The starting design was a 92-residue helical minibinder modelled against a thioredoxin, a small redox protein, from Kickxellomycotina.

Target: MRFSQRRLYSSKGGQVLEATEANFEKDVLESPVPTVVDFYADWCGPCKMLGPIIEKAVKKDARVNLAKVNVDENLTLASDYKITSLPTVVGFRNGEPVAAFVGMRPPAAVEEFIQSIATDTEK

Starting binder: EDEFERVMREFFKELKKKKPEEKIEFIKKYIKEVYKEKKDNPDYQPFGMFLFALLIGLKNGEADKEVFEEFFEEYKDNPEYKKLLEIIKKLQ

Structure prediction before any mutation:
Amino acid sequence: MRFSQRRLYSSKGGQVLEATEANFEKDVLESPVPTVVDFYADWCGPCKMLGPIIEKAVKKDARVNLAKVNVDENLTLASDYKITSLPTVVGFRNGEPVAAFVGMRPPAAVEEFIQSIATDTEK
Amino acid sequence: EDEFERVMREFFKELKKKKPEEKIEFIKKYIKEVYKEKKDNPDYQPFGMFLFALLIGLKNGEADKEVFEEFFEEYKDNPEYKKLLEIIKKLQ
């Protein structure tokens, strides 16, 4: 069986990927790298403003990955994590949600959030 | 009645005709239409958020009325949602 590009990609920090109901377990929950998940929709103005801010911060602090979830295409995933407002950003580490915020945040606050997810903290 | 209020009135009229199992797909389709209209109309951002809340609530087994009440409580003090909430109250 050939080596999965998904597994090689997910072991590397600073990456941005689209996560779906089909790949969320493998690409986010099973990732050896902490992952910031951005739940968004194409109609959500604040989501469009926040997304690039998160992406820049993840690429600057390459200890985590960014997974973007379009809730219009992944309603069950949004429901499973009780996403009731947008944007919602959730930090995952070792397969578990460890922190979250809702709504717009300035770049400095986003950077602090990412730093907190990147910190190796035992549950 | 402005165009946004007419759009909302048509939405609620059609939603009431839907069987419970049909509502989620109807709302998904309507969200796509709201996105196409959002570019230049500030009213549509709160409406998109309302439709999303309704989708999540219905998927979790809540009744329409429960979602309406929860949404009102969450946004009642937000001036950006005032117009939307007044229209929902009028139309329900």
């Amino acid at each position: 069986m050939r080596f999965s590009q998904r597994r090689l990609y997910s072991s590397k920090g600073g990456q941005v990927l689209e996560a779906t109901e089909a790949n969320f377990e493998k690409d986010v929950l099973e990732s050896p790298v902490p992952t910031v998940v951005d739940f968004y929709a194409d109609w959500c103005g604040p989501c469009k403003m926040l997304g690039p801010i998160i992406e820049k911060a993840v690429k600057k602090d390459a200890r985590v990955n960014l997974a973007k979830v379009n809730v219009d295409e992944n309603l069950t995933l949004a429901s499973d994590y009780k996403i009731t407002s947008l944007p919602t950003v959730v930090g995952f580490r070792n397969g578990e949600p460890v922190a979250a915020f809702v709504g717009m945040r300035p770049p400095a606050a986003v950077e602090e959030f990412i730093q907190s997810i990147a910190t190796d903290t035992e549950k | 009645e402005d165009e946004f209020e007419r759009v909302m009135r048509e939405f609620f009229k059609e939603l009431k005709k839907k069987k419970p199992e049909e509502k989620i797909e109807f709302i998904k389709k309507y969200i796509k239409e709201v996105y196409k209209e959002k570019k230049d109309n500030p009213d549509y951002q709160p409406f998109g958020m309302f439709l999303f809340a309704l989708l999540i609530g219905l998927k979790n087994g809540e009744a329409d009325k429960e979602v309406f009440e929860e949404f009102f409580e969450e946004y009642k003090d937000n001036p950006e949602y005032k117009k939307l909430l007044e229209i929902i109250k009028k139309l329900q």

The binder's third helix made most of the contacts, running from the target's loop around Trp43, past its Ile83–Leu86 loop, to the helix carrying Leu75 and Ser79. The second and fourth helices touched the edges of this site. All structures and outcomes here were computed, and no affinity was measured. Each step was compared with the best design so far, called the reference.

## Step 1: Tyr35→His, Met49→Gln

Binder Tyr35 lay against target Asp42 and Trp43, hydrogen-bonding to the Asp42 backbone, while Met49 touched target Trp43, Ser85 and Leu86. Predicted binding improved, and this pair entered the reference. His35 moved its hydrogen bond to the Trp43 backbone, and Gln49 gained one to the Leu86 backbone. An amide can satisfy exposed backbone groups as methionine cannot, though either swap might explain the gain.

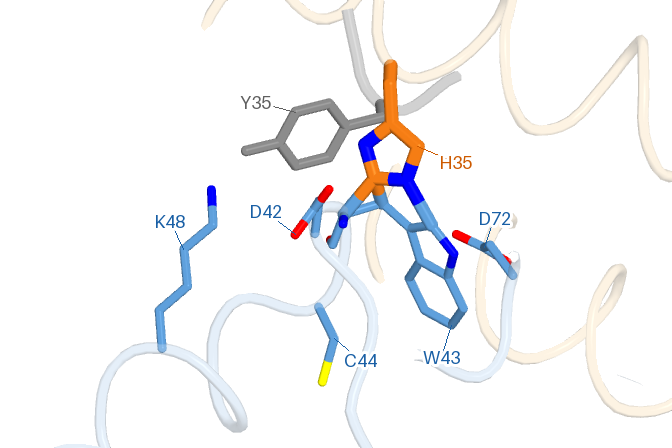
Tyr35→His near target Asp42 and Trp43, with the old side chain gray, the new one orange and target residues blue. Each close-up shows one of several predicted models, with close polar atoms joined by dashes; only those that persist from model to model count as bonds in the text.

## Step 2: Lys59→Glu

Lys59 rested on target Leu75, Thr76 and Ser79, with a hydrogen bond to Thr76. The variant scored far below the reference and was dropped. Glutamate hardly reached those residues, suggesting that a shorter, negatively charged side chain covered this patch poorly.

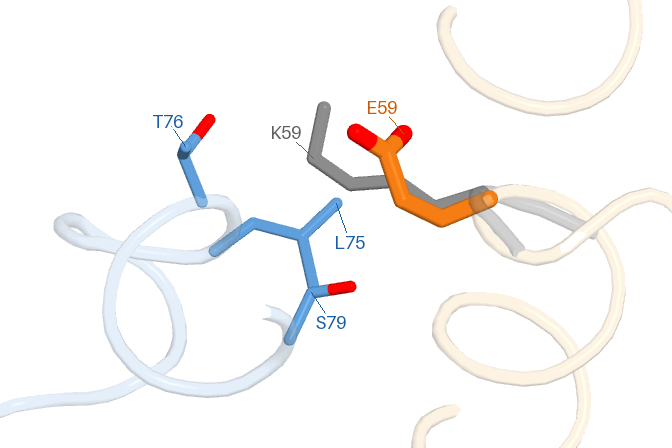
Lys59→Glu beside target Leu75, Thr76 and Ser79.

## Step 3: Gly48→Met

Binder Gly48 only grazed target Trp43. The swap was computed to be favorable and was kept. Methionine settled against the tryptophan, probably burying ring surface that glycine left open, although His35 and Phe52 shed some contacts.

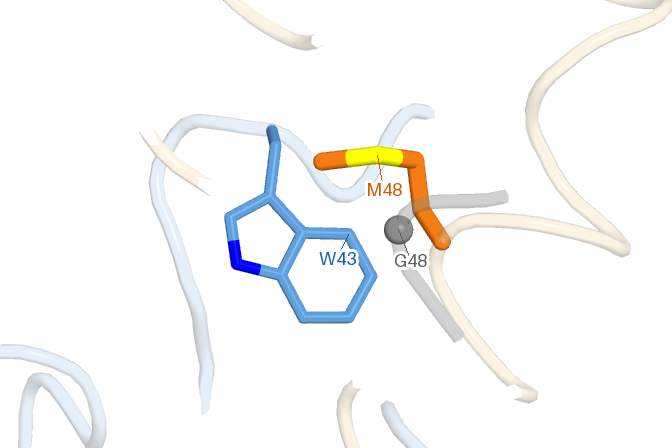
Gly48→Met next to target Trp43.

## Step 4: Tyr75→Asp

Binder Tyr75 formed a hydrogen bond with target Ser85. Predicted binding was greatly reduced, so tyrosine stayed. Aspartate made no lasting target contact, and binder Lys28 and Ile56 each lost one. The tyrosine may have braced the surrounding interface as well as reaching the serine.

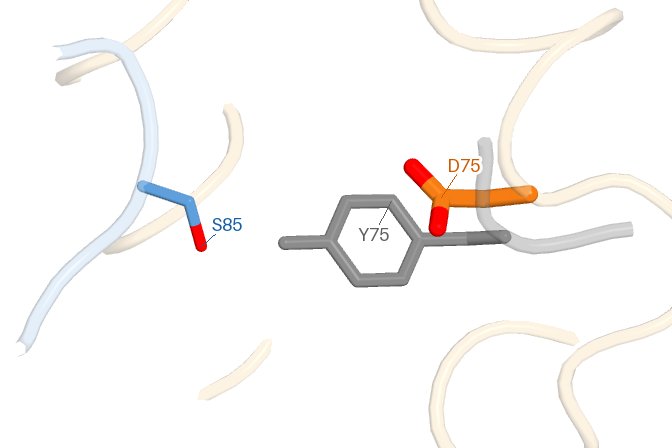
Tyr75→Asp with target Ser85.

## Step 5: Asn60→Leu

Asn60 was hydrogen-bonded to target Ser79. The leucine variant was predicted to bind better and became the reference. Leu60 lay against the same serine, so nonpolar cover was apparently worth more here than a hydrogen bond that water could also supply.

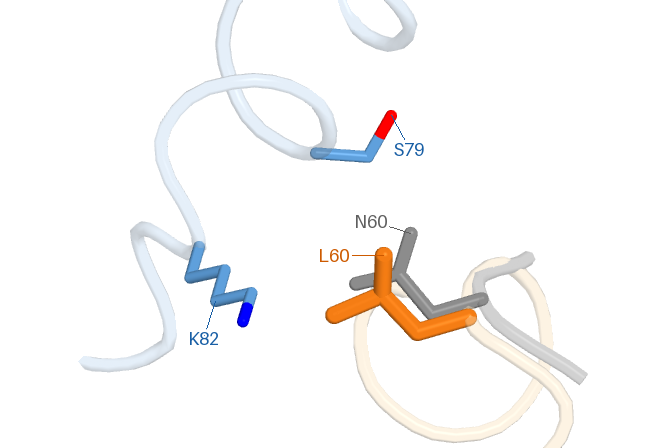
Asn60→Leu near target Ser79 and Lys82.

## Step 6: Gln49→Asn, Leu55→Gln, Ile56→Ala

Gln49 touched target Trp43 and Leu86 and bonded to the latter's backbone. Leu55 met target Leu75, and Ile56 spanned Leu75, Ala78, Ser79, Ile83 and Thr84. Together the swaps were predicted to be strongly deleterious and were discarded. The complex could not be modelled reliably, leaving the new contacts unknown. Shortening two side chains and making a third polar plausibly removed too much packing.

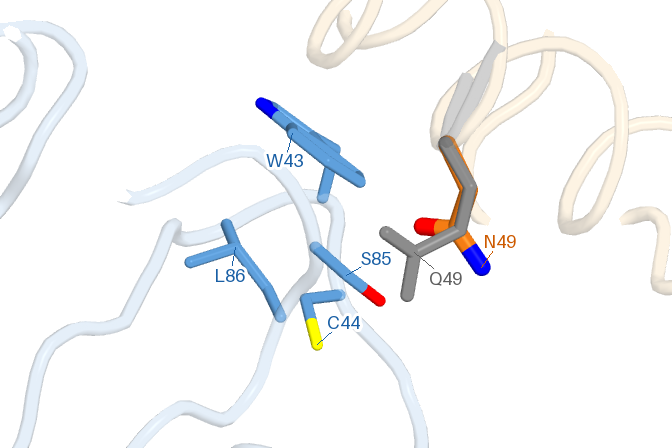
Gln49→Asn, overlaid on the reference's pose, with target Trp43, Cys44, Ser85 and Leu86.

## Step 7: Leu55→Ala, Phe68→Tyr, Glu74→Arg

Leu55 sat on target Leu75, Phe68 had no regular target contact, and Glu74 brushed target Ser85 and Val102. This design scored above the reference and replaced it. Ala55 still touched Leu75, Tyr68 stayed off the target, and Arg74 hydrogen-bonded to both the backbone and side chain of target Thr84. Arginine's reach and multiple donors offer a likely explanation, but that swap was not tested alone.

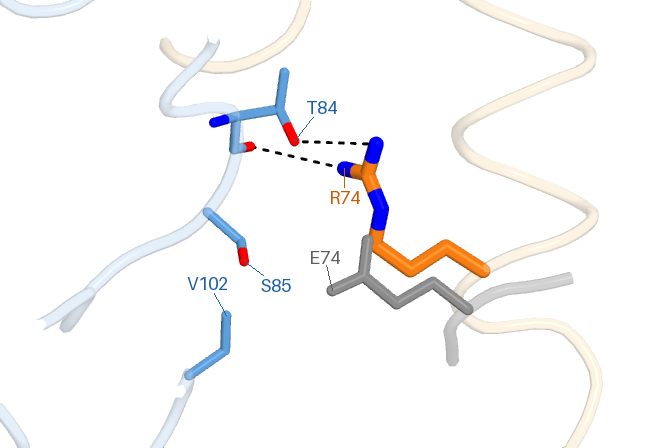
Glu74→Arg near target Thr84, Ser85 and Val102.

## Step 8: Gln49→Asn

Gln49 still contacted target Trp43 and Leu86, including its bond to the Leu86 backbone. Made alone, the swap was computed to be highly unfavorable and was rejected. Asparagine, the same amide on a chain one carbon shorter, lost the bond and only skimmed the surface, so reach seemed to matter. A new salt bridge between binder Asp40 and target Lys48 did not compensate.

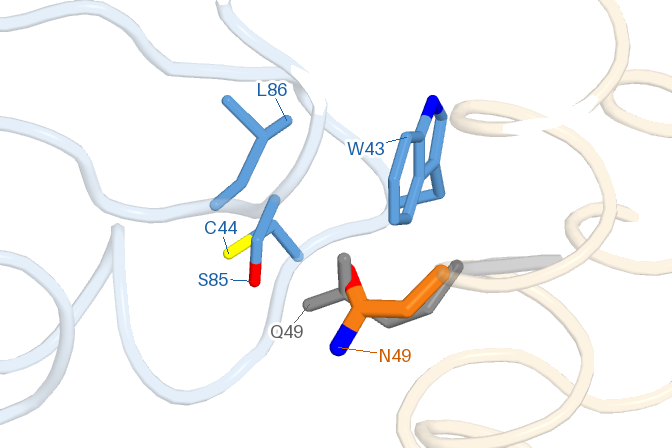
Gln49→Asn beside target Trp43, Cys44, Ser85 and Leu86.

## Step 9: Leu84→Val

Binder Leu84, in the fifth helix, had no stable contact with the target. Predicted binding was essentially unchanged, and the reference stood. Valine was likewise out of contact.

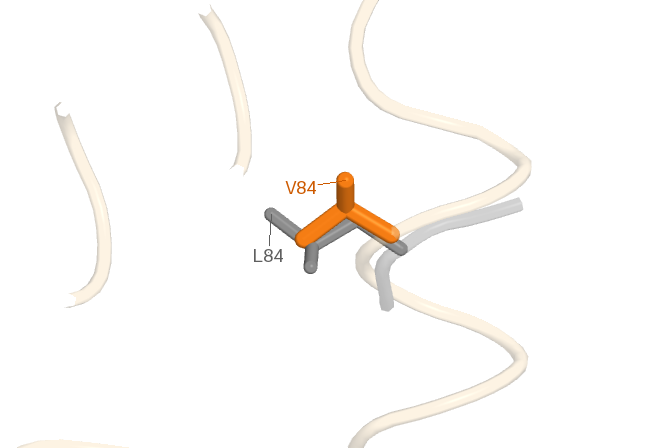
Leu84→Val, with no target residue close enough to show.

## Step 10: Ile31→Phe, Phe52→Leu, Ala53→Ile

Ile31 leaned on target Trp43, and Ala53 just reached target Thr84. Phe52 nestled among target Trp43, Val71 and Ile83 through Leu86. The variant was predicted to bind much worse and was set aside. No trustworthy binding arrangement emerged. Losing the central aromatic ring could have left a cavity, but crowding by the two larger residues was also possible.

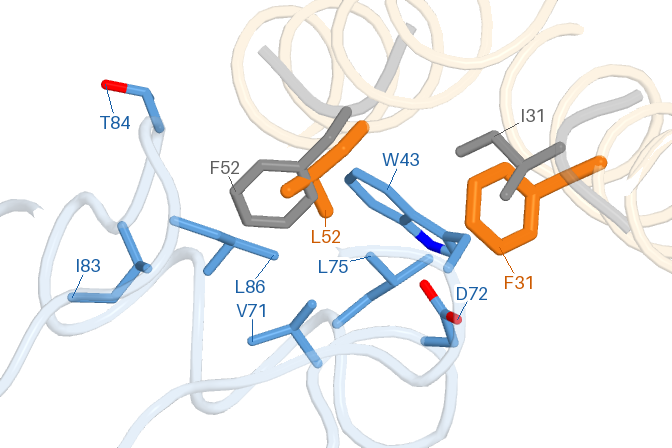
Phe52→Leu and Ile31→Phe among target Trp43, Val71, Ile83, Thr84 and Leu86.

## Step 11: Leu91→Asn

Leu91 lay near the binder's C-terminus, clear of the target. The swap was predicted to be neutral and was not adopted. Asparagine also stayed clear, which probably made its polarity irrelevant to the interface.

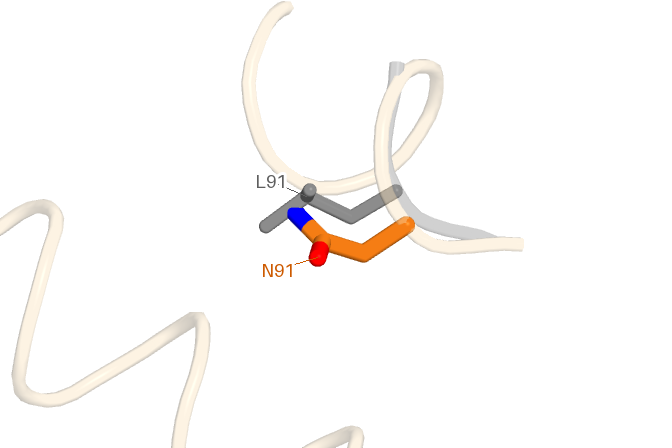
Leu91→Asn, with no target residue nearby.

## Step 12: Ile56→Val, Lys59→Leu

Ile56 covered target Leu75, Ala78, Ser79 and Ile83, while Lys59 touched Leu75, Thr76 and Ser79 and bonded to Thr76. The pair scored about level with the reference, which was retained. Val56 touched Ser79 and Thr84, and Leu59 kept Leu75 and Ser79 without the hydrogen bond. Aliphatic packing appeared sufficient here.

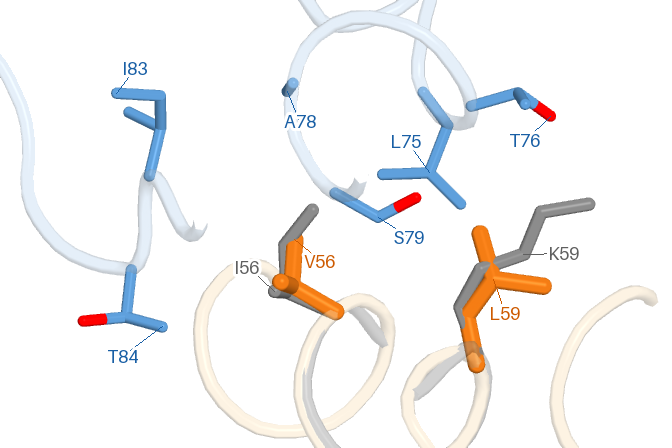
Ile56→Val and Lys59→Leu against target Leu75, Thr76, Ala78, Ser79, Ile83 and Thr84.

## Step 13: Lys28→Gln

Binder Lys28 rested against target Leu75. Predicted binding hardly moved, and lysine remained. Glutamine only brushed target Asp72 and Leu75, implying that this edge contact contributed little.

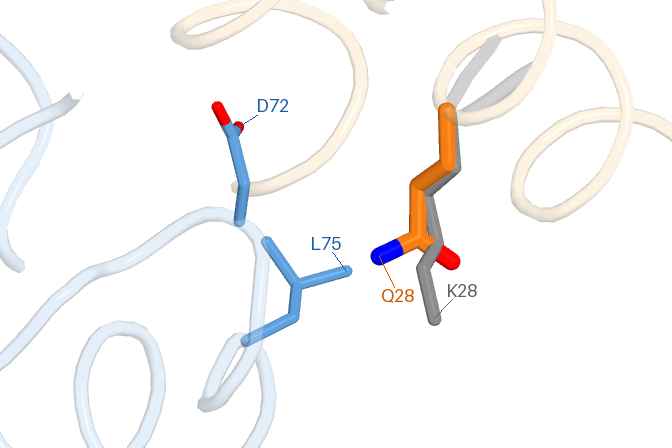
Lys28→Gln near target Asp72 and Leu75.

## Step 14: Glu5→Leu

Glu5, in the binder's first helix, did not engage the target. The variant was predicted to bind about as well and was not kept. Leucine found no target surface to bury.

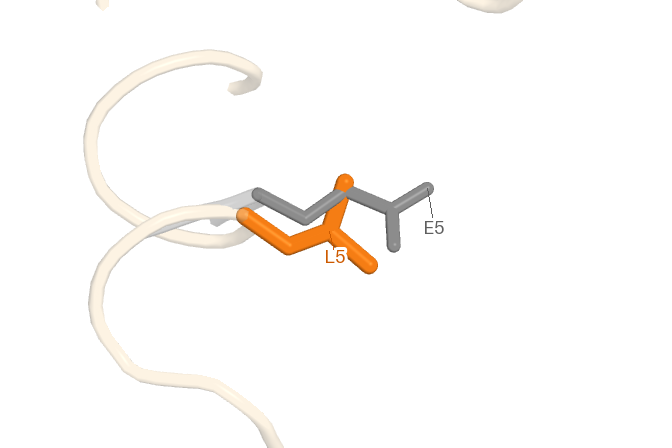
Glu5→Leu, with no target residue in view.

## Step 15: Ile88→Val

Binder Ile88 sat in the fifth helix, outside the interface. The computed effect was neutral, leaving the reference in place. Valine made no target contact either, and binder Ile31 slipped off target Trp43 at no evident cost.

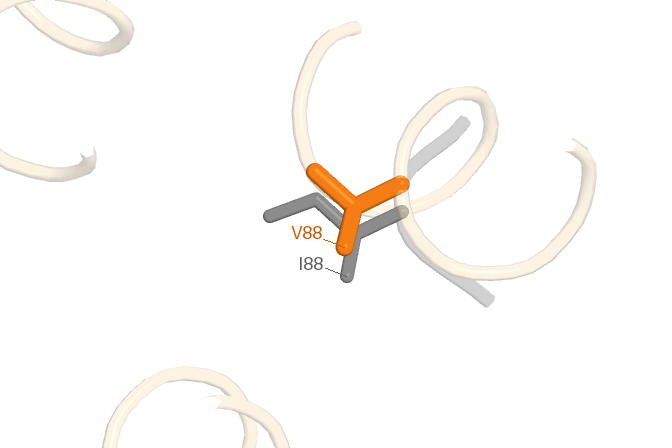
Ile88→Val, with no target residue within range.

## Step 16: Ile31→Asn, Ile56→Phe, Lys59→Asn

Ile31 touched target Trp43, Ile56 lay across Leu75, Ala78, Ser79 and Ile83, and Lys59 met Leu75, Ser79 and its hydrogen-bond partner Thr76. Predicted binding fell sharply, and the swaps were abandoned. Asn31 still reached Trp43, but Phe56 shifted toward target Lys82 and Thr84, Asn59 kept only Leu75, and Phe52 lost Ile83 and Ser85. The bulky ring may have disturbed Phe52 while asparagine uncovered the target helix, though these effects could not be separated.

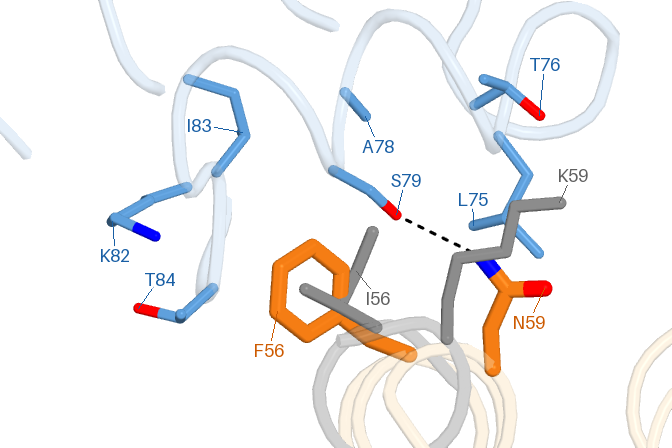
Ile56→Phe and Lys59→Asn along target Leu75, Ser79, Lys82, Ile83 and Thr84.

## Step 17: Lys18→Leu, Lys59→Leu

Lys18 occupied a binder loop away from the interface, while Lys59 contacted target Leu75, Thr76 and Ser79. The design scored much like the reference and was passed over. Leu18 touched nothing on the target, and Leu59 again covered Leu75 and Ser79. Lysine's hydrocarbon stem therefore seemed more useful than its charge or its bond to Thr76.

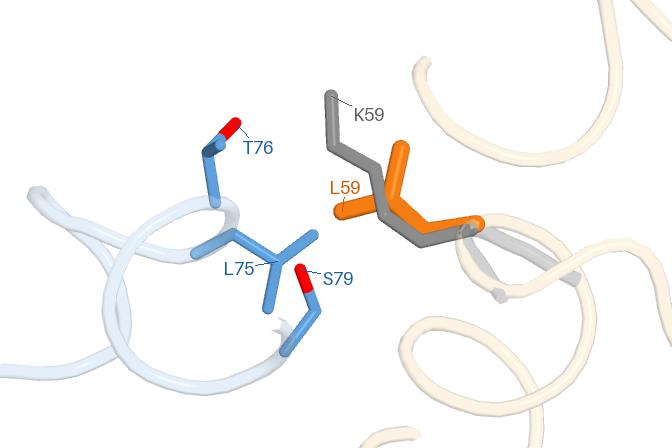
Lys59→Leu beside target Leu75, Thr76 and Ser79.

## Step 18: Glu80→Asp, Ile87→Leu

Neither Glu80 nor Ile87, both in the binder's fifth helix, held a target contact. Predicted binding was about the same, so neither swap was taken up. Both new residues stayed off the target, and the salt bridge from binder Asp40 to target Lys48 reappeared without apparent benefit.

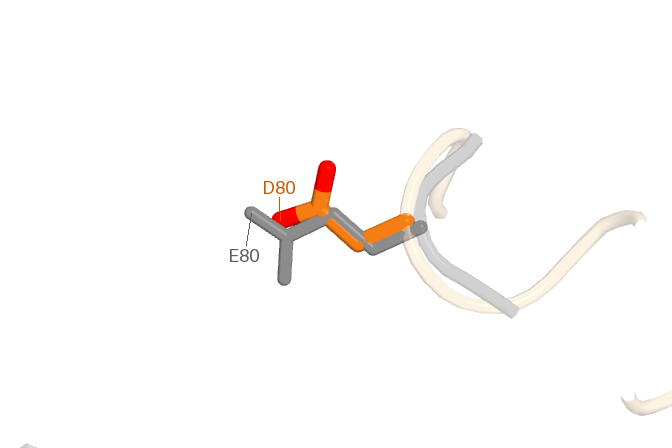
Glu80→Asp, with no target residue near enough to draw.

## The resulting design

The best design came from step 7 and carried Tyr35→His, Gly48→Met, Met49→Gln, Leu55→Ala, Asn60→Leu, Phe68→Tyr and Glu74→Arg. It was predicted to bind far better than the start, with a confidently modelled interface.

Final binder: EDEFERVMREFFKELKKKKPEEKIEFIKKYIKEVHKEKKDNPDYQPFMQFLFALAIGLKLGEADKEVYEEFFERYKDNPEYKKLLEIIKKLQ

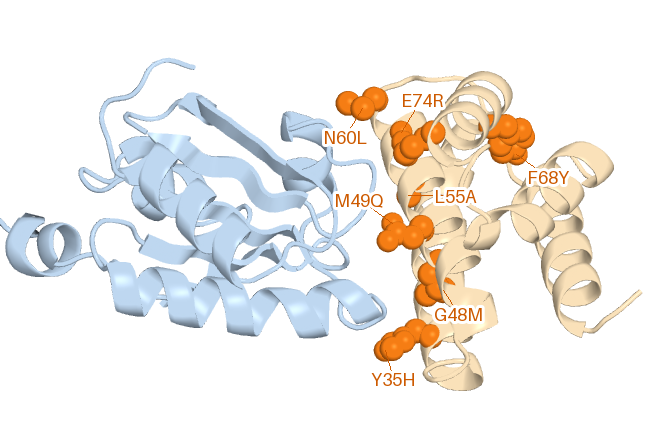
The final complex, with the target pale blue, the binder pale orange and side chains that differ from the start as orange spheres.

The predictions favored surrounding target Trp43 with binder Ile31, His35, Met48 and Gln49, with methionine preferred over glycine at 48. Position 49 needed enough length to reach target Leu86, where glutamine also bonded to the backbone. Phe52 made the broadest contacts and looked worth preserving, although it was never changed alone.

Along the target's Leu75–Ser79 helix, the predictions favored aliphatic surface: isoleucine or valine at binder position 56, lysine or leucine at 59, and leucine at 60, with alanine sufficient at 55. Beside target Thr84, they supported a long hydrogen-bond donor such as Arg74, with the caveat that it arrived in a group. They also favored keeping binder Tyr75, though its bond to target Ser85 was not among the final contacts.

The predictions argued against asparagine at 49, glutamate at 59 and aspartate at 75, and against combinations that greatly changed size or polarity in and around the center of the third helix. Swaps confined to positions away from the interface brought no predicted gain.